A binder for this site, on a histidine kinase from Flavobacterium, faces a mixed chemical problem. The largely helical surface sets aromatic and aliphatic side chains beside histidines, threonines and a glutamine. Covering the oily parts displaces water favorably, but any polar group buried along the way needs a new hydrogen-bonding partner. All structures and outcomes here are computed predictions, and none comes from an experiment.

Target sequence: MSNLSQYDAAFSRFYNCMRIKTLPLYSFDFHHEYTKVLQNTFIDTARIKDLATRNKWKDTNWDLQSILRDDVVIVTDANLKIVFASHNLVKMNGYVEEEVLGQSPKMFQGEVTNKITSSKIKKAIEAQEPFENVVMNYKKNGEVYACLIKGYPLFNSKGELSHYIAFERAA

Starting binder, an 84-residue miniprotein: SSPLEQVIAVINEQDAALEAAGQAQDIDLMREINKEHMGIQKQIVEDSKDSSDYELLKLLVAQDEKLSESFIEEVKAQIEALNS

A model of the two together, with the target as the first chain:
Amino acid sequence: MSNLSQYDAAFSRFYNCMRIKTLPLYSFDFHHEYTKVLQNTFIDTARIKDLATRNKWKDTNWDLQSILRDDVVIVTDANLKIVFASHNLVKMNGYVEEEVLGQSPKMFQGEVTNKITSSKIKKAIEAQEPFENVVMNYKKNGEVYACLIKGYPLFNSKGELSHYIAFERAA
Amino acid sequence: SSPLEQVIAVINEQDAALEAAGQAQDIDLMREINKEHMGIQKQIVEDSKDSSDYELLKLLVAQDEKLSESFIEEVKAQIEALNS
Repeated sequence: MSNLSQYDAAFSRFYNCMRIKTLPLYSFDFHHEYTKVLQNTFIDTARIKDLATRNKWKDTNWDLQSILRDDVVIVTDANLKIVFASHNLVKMNGYVEEEVLGQSPKMFQGEVTNKITSSKIKKAIEAQEPFENVVMNYKKNGEVYACLIKGYPLFNSKGELSHYIAFERAA
Repeated sequence: SSPLEQVIAVINEQDAALEAAGQAQDIDLMREINKEHMGIQKQIVEDSKDSSDYELLKLLVAQDEKLSESFIEEVKAQIEALNS
């Protein structure tokens, strides 16, 4: 086995030289992360468009690329069971989609969640109306954070309630 | 596999190859890798003109091209700074 330490030393020297210059430099890891964010945004967009097509939703002219840059997207069925959550959910609250599918968005609430706000959201949902509220939610690790939630009912081509969509961000 | 999955697979291969060539400080190789993989991505998009995802695929490929070109130029600038 020849001397692999020369390769390792050259690799380490390259990284050290970049850091020694003290510029805010792109690392190869940062490029990889930017590429993953790009991929996940397009996967999420395609999945939301597929849901819209399969369920014949009306009013699907969202700028999903712009929305997903800043917001998490959560979709529920008419019974408020989560059927989709965008990849950026994990950065907002620590949950991956697989952990939230089939559950109610109430799973994110807890003792500090204001009951008046929860009641307002419930009433808007029962009235099949849009809402916009800040809700105190819990991350998977138990950390409390303020979540700005913009919720919208989605109707199919027959005018029937099909789903709800929410655009959410940490406030 | 869907055209979106095919493009993403090419993007992943491109990302790994660009990082390896960049670590070797071989900018000419980085540009050749980029040209080859972008050509494959664009061909997948052209072959998918009848897909409902056609416009989305065009946008993804265009954004990946800008990201990869920016990365190559950043690596080039860093190498030049090290040699000055």

The binder meets the target with its first and third helices. Helix 1 runs past the target's Ile43, Gln39, His32 and Phe28, while helix 3 follows a strip from Ala46 and Phe42 through Leu38 and His31 to Leu25. Each round makes one or more replacements in the template, the best design so far, and is judged against it.

## Round 1: F71Y

The binder's Phe71, in helix 3, rests against the target's Phe28 and His31. What does adding a hydroxyl to its ring do?

Result: The replacement is expected to hurt binding badly. Tyr71 still meets both target residues, but the binder settles in a different position. The hydroxyl probably needs room or a polar partner that the original arrangement does not offer.

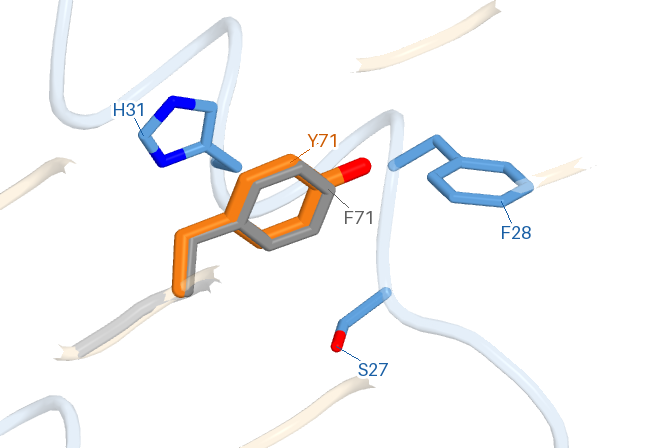
F71Y beside the target's Ser27, Phe28 and His31, with the old side chain in gray, the new one in orange and target residues in blue. Each close-up shows one of several predicted models, with close polar atoms joined by dashes; a bond that most other predictions lack is treated as absent in the text.

## Round 2: N12Y+Q23Y+Q78V

The binder's Asn12 hydrogen-bonds to the target's Gln39, while Gln23 lies against the target's Phe28 and Gln78 against its Leu25. How does the design fare with less polar side chains at all three positions?

Result: A large loss of binding is expected, and the variant cannot be placed reliably on the target. Losing the Asn12 hydrogen bond or crowding the interface with tyrosines could be responsible, but the effects cannot be separated.

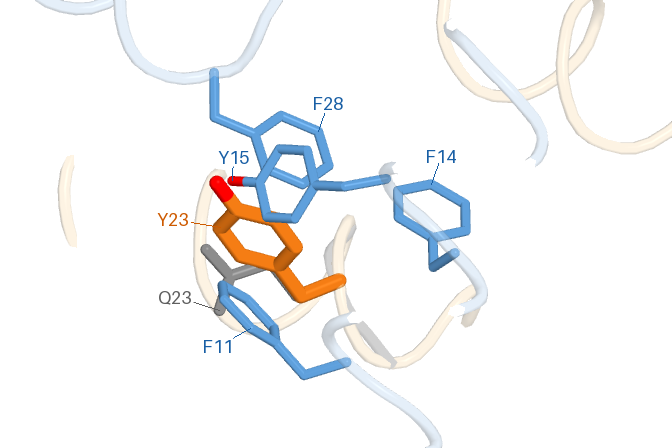
Q23Y with the target's Phe11, Phe14, Tyr15 and Phe28.

## Round 3: I8V+L67Q+V75E

In the binder, Ile8 contacts the target's Gln39 and Ile43, Leu67 sits among its His31, Tyr34 and Thr35, and Val75 just grazes its Phe28. What follows from shortening the first and making the other two polar?

Result: Together these are expected to hurt severely, leaving no dependable bound arrangement. Each removes hydrophobic surface. Leu67 is a plausible suspect because of its central position, though it is not tested alone.

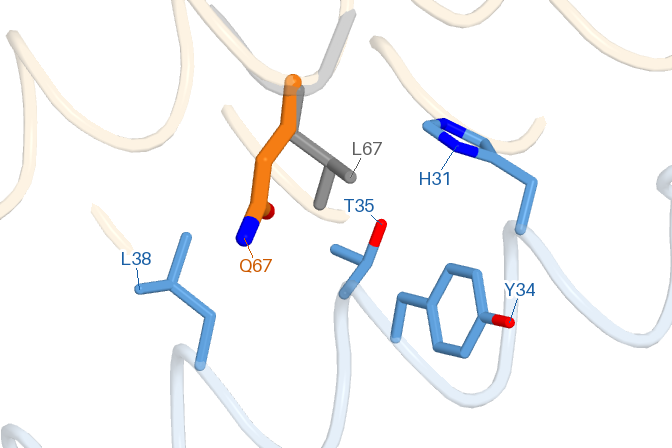
L67Q among the target's His31, Tyr34, Thr35 and Leu38.

## Round 4: Q25E

Gln25 lies in a binder loop and has no lasting contact with the target. What happens when it takes on a negative charge with little change in shape?

Result: Predicted binding suffers greatly, and the position of the binder becomes uncertain. The contacts do not explain this. An effect on the loop or on longer-range electrostatics is possible.

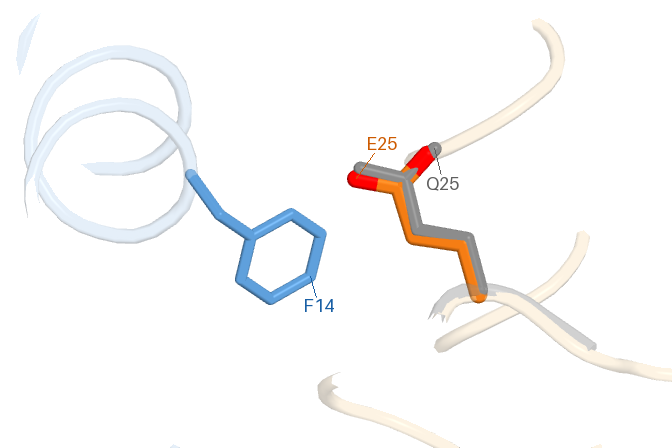
Q25E and the target's Phe14.

## Round 5: D15P

The binder's Asp15, in helix 1, hydrogen-bonds to the target's His31 and His32. How does proline do in its place?

Result: Proline is expected to hurt a great deal. Pro15 touches His31, but the hydrogen bonds are gone and the binder moves. Proline also lacks the backbone NH that a helix uses, so the damage may come from distorting the helix as well as from removing the carboxylate.

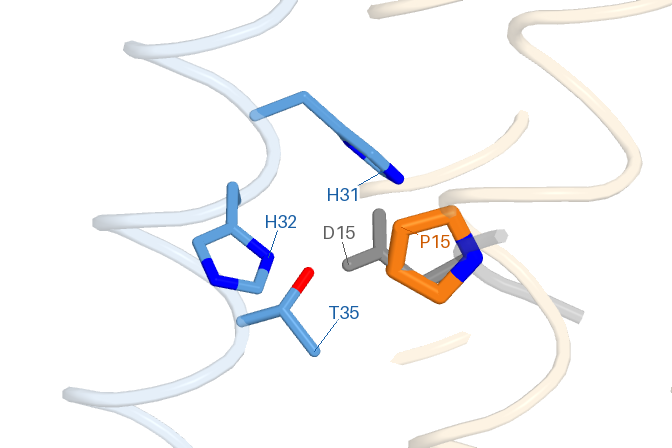
D15P with the target's His31, His32 and Thr35.

## Round 6: I8Y

The binder's Ile8 lies against the target's Gln39 and Ile43. What is the effect of a larger, aromatic side chain here?

Result: This single replacement is expected to do major harm, and no trustworthy complex emerges. A long, rigid tyrosine probably fits poorly where the compact isoleucine meets the target's helix.

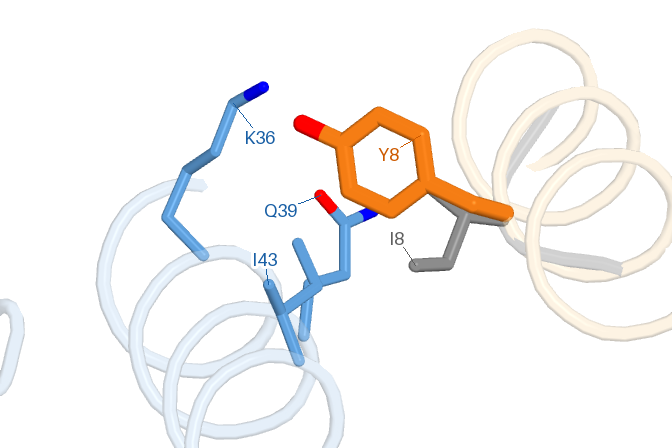
I8Y near the target's Lys36, Gln39 and Ile43.

## Round 7: V7I

Val7, in the binder's helix 1, makes no sustained contact with the target. What does one more carbon do?

Result: V7I is expected to help, and it enters the template. Ile7 does not engage the target either, but contacts appear elsewhere. The binder's Leu4 reaches the target's Phe42, and its Glu19 now lies against the target's His32 and hydrogen-bonds to it. The benefit seems indirect, perhaps a small adjustment in how helix 1 sits within the binder.

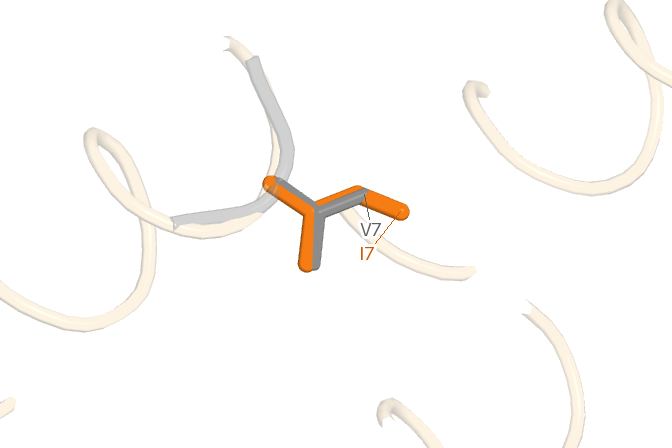
V7I, with no target residue near enough to be drawn.

## Round 8: I11T+V75W+Q78F

In the new template, Ile11 contacts the target's Gln39, Val75 brushes its Leu23 and Phe28, and Gln78 only skims its Phe14. What comes of a smaller, polar residue in helix 1 combined with two aromatics in helix 3?

Result: The combination is expected to hurt. Trp75 does reach the target's Pro24 and Phe28, and Phe78 its Leu23 and Pro24. However, Thr11 hardly meets the target's Thr35 and Gln39. The binder's Asp15 also loses its hydrogen bond to His32, Glu19 its packing with that histidine, and Gln23 its contact with Phe28. The gains on helix 3 apparently fail to repay the losses along helix 1.

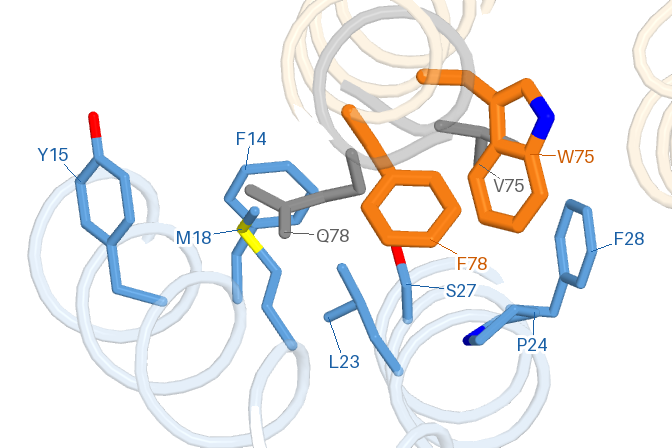
Q78F and V75W near target residues including Phe14, Leu23, Pro24 and Phe28.

## Round 9: L4V+I8Q+Q78A

The binder's Leu4 covers the target's Phe42 and Ile43, Ile8 meets its Gln39 and Ile43, and Gln78 lightly touches its Phe14. How do two smaller side chains and a polar one at position 8 perform?

Result: The expected harm is large, and the binding geometry is left unresolved. Both aliphatic partners of the target's Ile43 change at once, which may undo that hydrophobic patch. No individual replacement can be blamed.

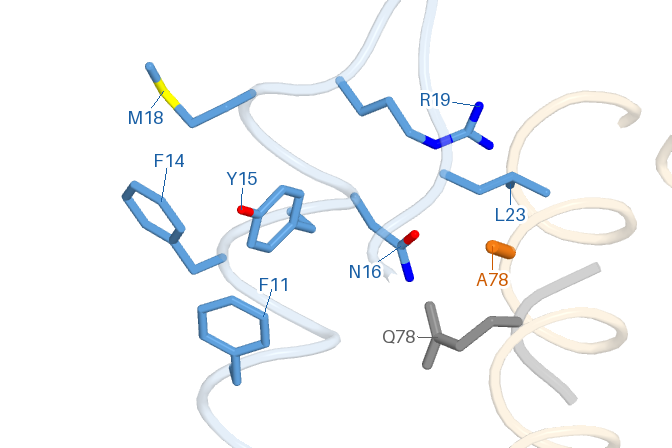
Q78A near target residues including Phe14, Tyr15, Met18 and Leu23.

## Round 10: E19K

The binder's Glu19 lies against the target's Phe28 and His32 and hydrogen-bonds to the histidine. What does reversing its charge do?

Result: Lysine is expected to hurt sharply. It keeps the Phe28 contact but loses His32, the binder is displaced, and its Leu82 leaves the target's Lys21. A positive charge may be unwelcome beside the target's histidines, which can themselves carry some positive charge.

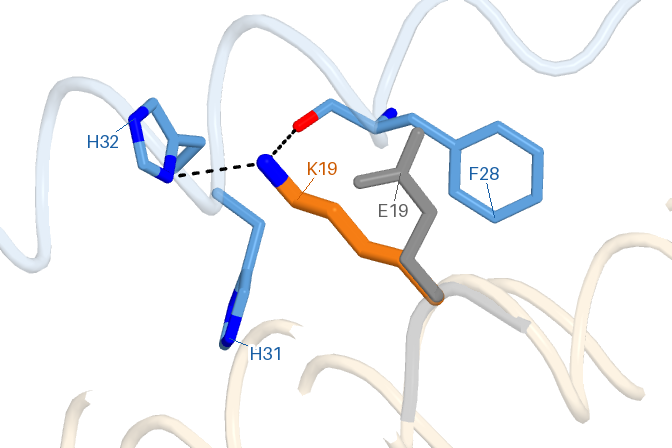
E19K with the target's Phe28, His31 and His32.

## Round 11: N12Q

The binder's Asn12 forms a hydrogen bond with the target's Gln39. What if the same amide sits on a longer side chain?

Result: The longer residue is expected to hurt, even though Gln12 still hydrogen-bonds to Gln39. The contacts alone do not account for the difference. Asparagine may make the bond with better geometry, or give up less flexibility in doing so.

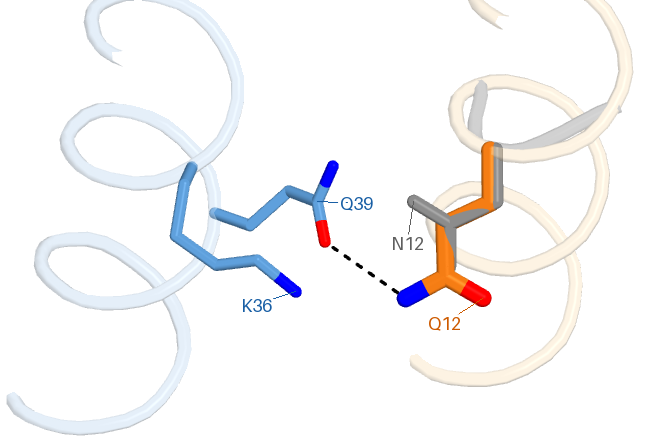
N12Q beside the target's Lys36 and Gln39.

## Round 12: N12Y+V75E+Q78F

Asn12 is the binder's hydrogen-bonding partner for the target's Gln39. The binder's Val75 makes glancing contact with the target's Leu23 and Phe28, as Gln78 does with its Phe14. How do tyrosine, glutamate and phenylalanine fare in these places?

Result: This set is expected to hurt heavily, with no credible placement on the target. N12Y and V75E each appeared in an earlier combination that fared similarly. Removing the amide and putting a charge near oily residues are both plausible causes, but neither is isolated.

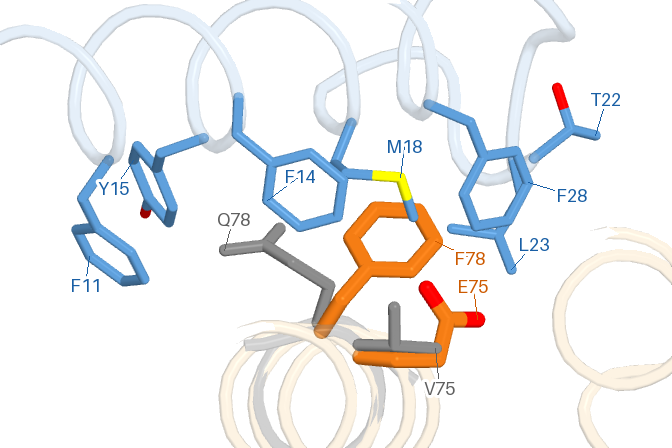
Q78F and V75E near target residues including Phe14, Met18, Leu23 and Phe28.

## Round 13: L59F

The binder's Leu59, in helix 3, leans on the target's Phe42. What happens when one aromatic ring faces another?

Result: A steep drop in binding is expected. Phe59 touches Phe42, but the binder repositions. Its Phe71 gains the target's Ser27, while Ile11, Gln63 and Leu82 lose the target's Gln39, Phe42 and Lys21, respectively. The ring is probably too bulky to fit without moving the rest of the interface.

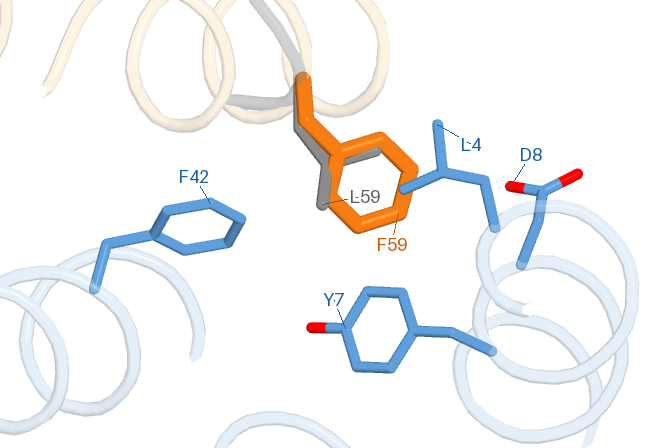
L59F with the target's Leu4, Tyr7, Asp8 and Phe42.

## Round 14: Q25R+S52G+L60M

Two of these binder residues are in loops: Gln25 has no regular target partner, and Ser52 grazes the target's Lys49. Leu60, in helix 3, rests on the target's Leu38 and Phe42. What is their combined effect?

Result: Binding is expected to stay about the same, and the template is unchanged. Met60 keeps leucine's partners, as a flexible hydrophobic substitute might, while Arg25 and Gly52 have no steady ones. The binder's Phe71 gains the target's Ser27, but Ile11, Glu19 and Gln63 lose packing with the target's Gln39, His32 and Leu38, respectively. In this company, position 25 accepts a positive charge.

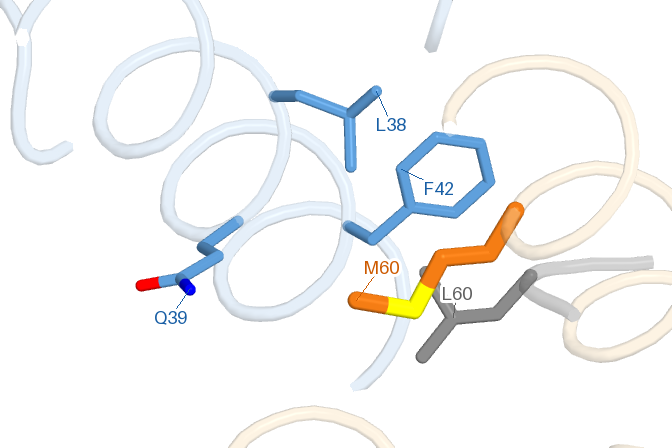
L60M against the target's Leu38, Gln39 and Phe42.

## Round 15: F71D

The ring of the binder's Phe71 sits against the target's Phe28 and His31. How does a short, acidic side chain do there?

Result: Aspartate is expected to hurt greatly, and the bound orientation is no longer well defined. Taken with F71Y, this suggests that the position needs a nonpolar side chain of about phenylalanine's size.

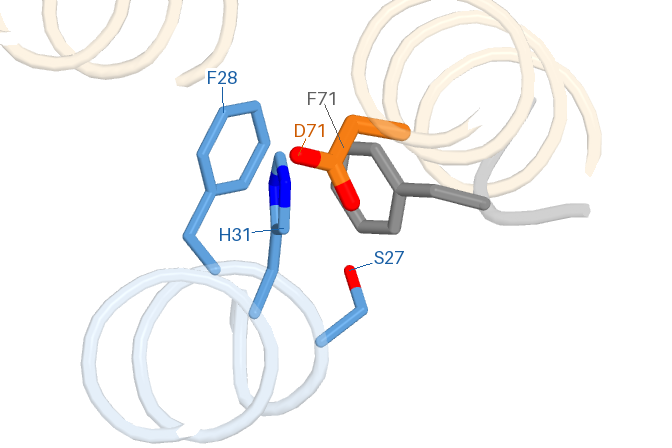
F71D near the target's Ser27, Phe28 and His31.

## Round 16: I11M+L59Q+Q63E

The binder's Ile11 contacts the target's Gln39, Leu59 its Phe42, and Gln63 both its Leu38 and Phe42. What results from a methionine in helix 1 and a more polar stretch of helix 3?

Result: These replacements are expected to help, and all three join V7I in the template. Met11 keeps Gln39 and Gln59 keeps Phe42. Glu63 retains only Leu38, and the binder's Leu4 loses Phe42, so added contacts do not explain the gain. Flexible side chains may fit these positions more easily, which would agree with the poor showing of L59F, but the credit belongs to the group.

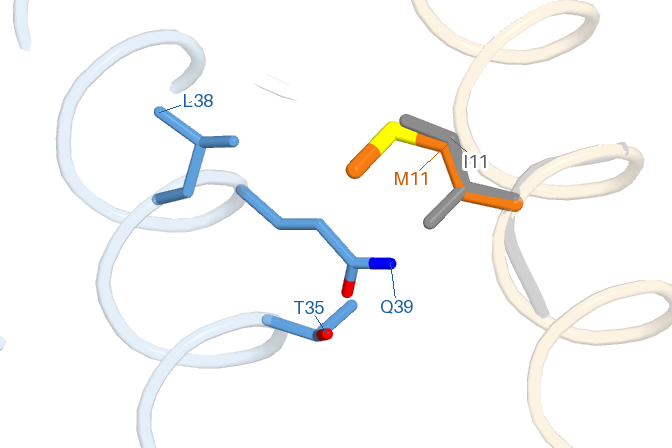
I11M with the target's Thr35, Leu38 and Gln39.

## Round 17: E19F

The binder's Glu19 still contacts the target's Phe28 and His32, with a hydrogen bond to the latter. What does an uncharged aromatic ring do here?

Result: Little difference is expected, so the template keeps glutamate. Phe19 contacts Phe28 and gives up His32. Hydrophobic contact may offset the missing hydrogen bond. Although the template has changed since E19K, this suggests that lysine's problem is its positive charge more than the loss of that bond.

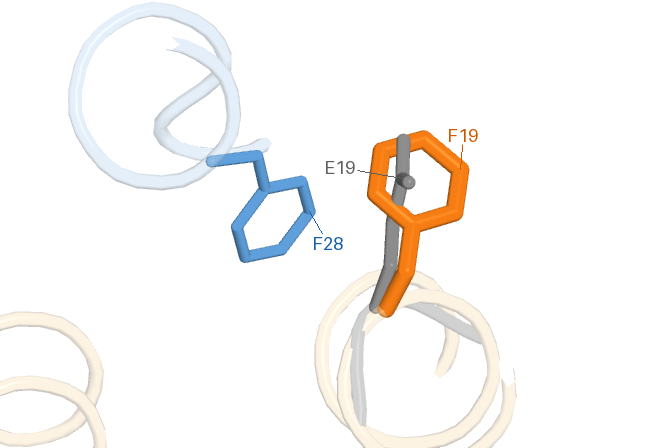
E19F next to the target's Phe28.

## Round 18: A16E

Ala16, in the binder's helix 1, has no persistent target contact. What does a glutamate do there?

Result: It is expected neither to help nor to hurt appreciably, and it is not carried forward. Glu16 also stays clear of the target, so its charge probably remains in water.

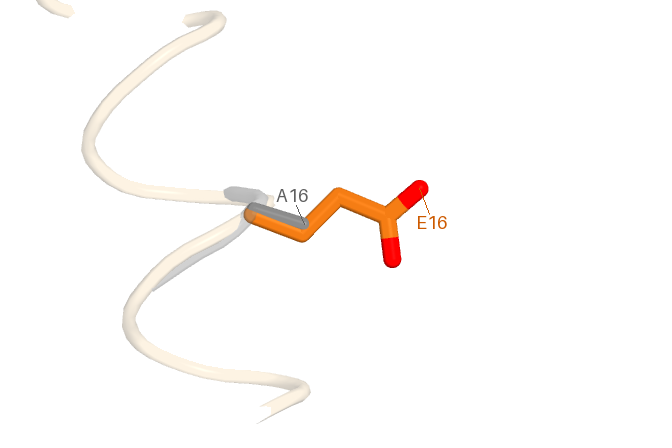
A16E, with no target residue within drawing range.

## What the target wants

The best design is the template from round 16, carrying V7I+I11M+L59Q+Q63E. It is predicted to bind far better than the starting binder, and its interface is modelled with confidence.

Final sequence: SSPLEQIIAVMNEQDAALEAAGQAQDIDLMREINKEHMGIQKQIVEDSKDSSDYELLKQLVAEDEKLSESFIEEVKAQIEALNS

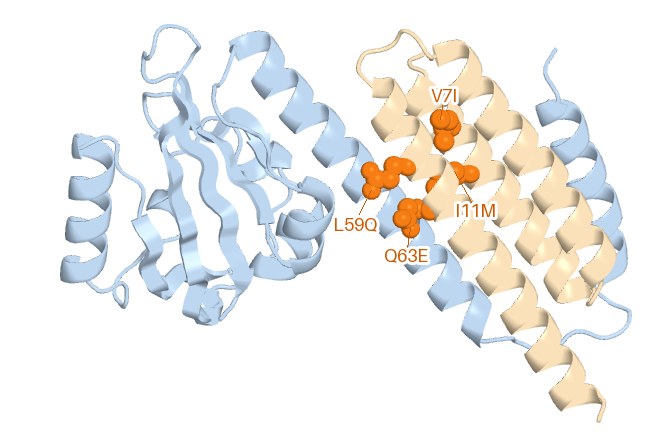
The final complex, with the target in pale blue, the binder in pale orange and the side chains that differ from the start as orange spheres.

The predictions favor a well-fitted hydrophobic strip on the binder's helix 3. Leu56 and Leu60 cover the target's Phe42 region, Leu67 sits among its His31, Tyr34 and Thr35, and Phe71 meets its Phe28 and His31. The evidence is most direct for Phe71, where both tyrosine and aspartate are strongly disfavored. Positions 59 and 63 can be polar, at least alongside Met11, and position 60 appears to accept methionine. At the far end, the binder's Gln78 contacts the target's Leu25 and hydrogen-bonds to its Ser27, while Leu82 meets its Leu23.

On helix 1, the predictions favor aliphatic Leu4 and Ile8 against the target's Ile43, the short amide of Asn12 for its Gln39, and Asp15 for its His31 and His32. Position 19 takes either glutamate or phenylalanine beside the target's Phe28. Away from direct contact, isoleucine is preferred to valine at position 7.

The predictions argue against tyrosine at binder position 8, phenylalanine at 59, proline at 15, lysine at 19 and, for reasons the contacts leave unclear, glutamate at 25. On this surface, the size and placement of a side chain appear to matter more than simply adding aromatic bulk.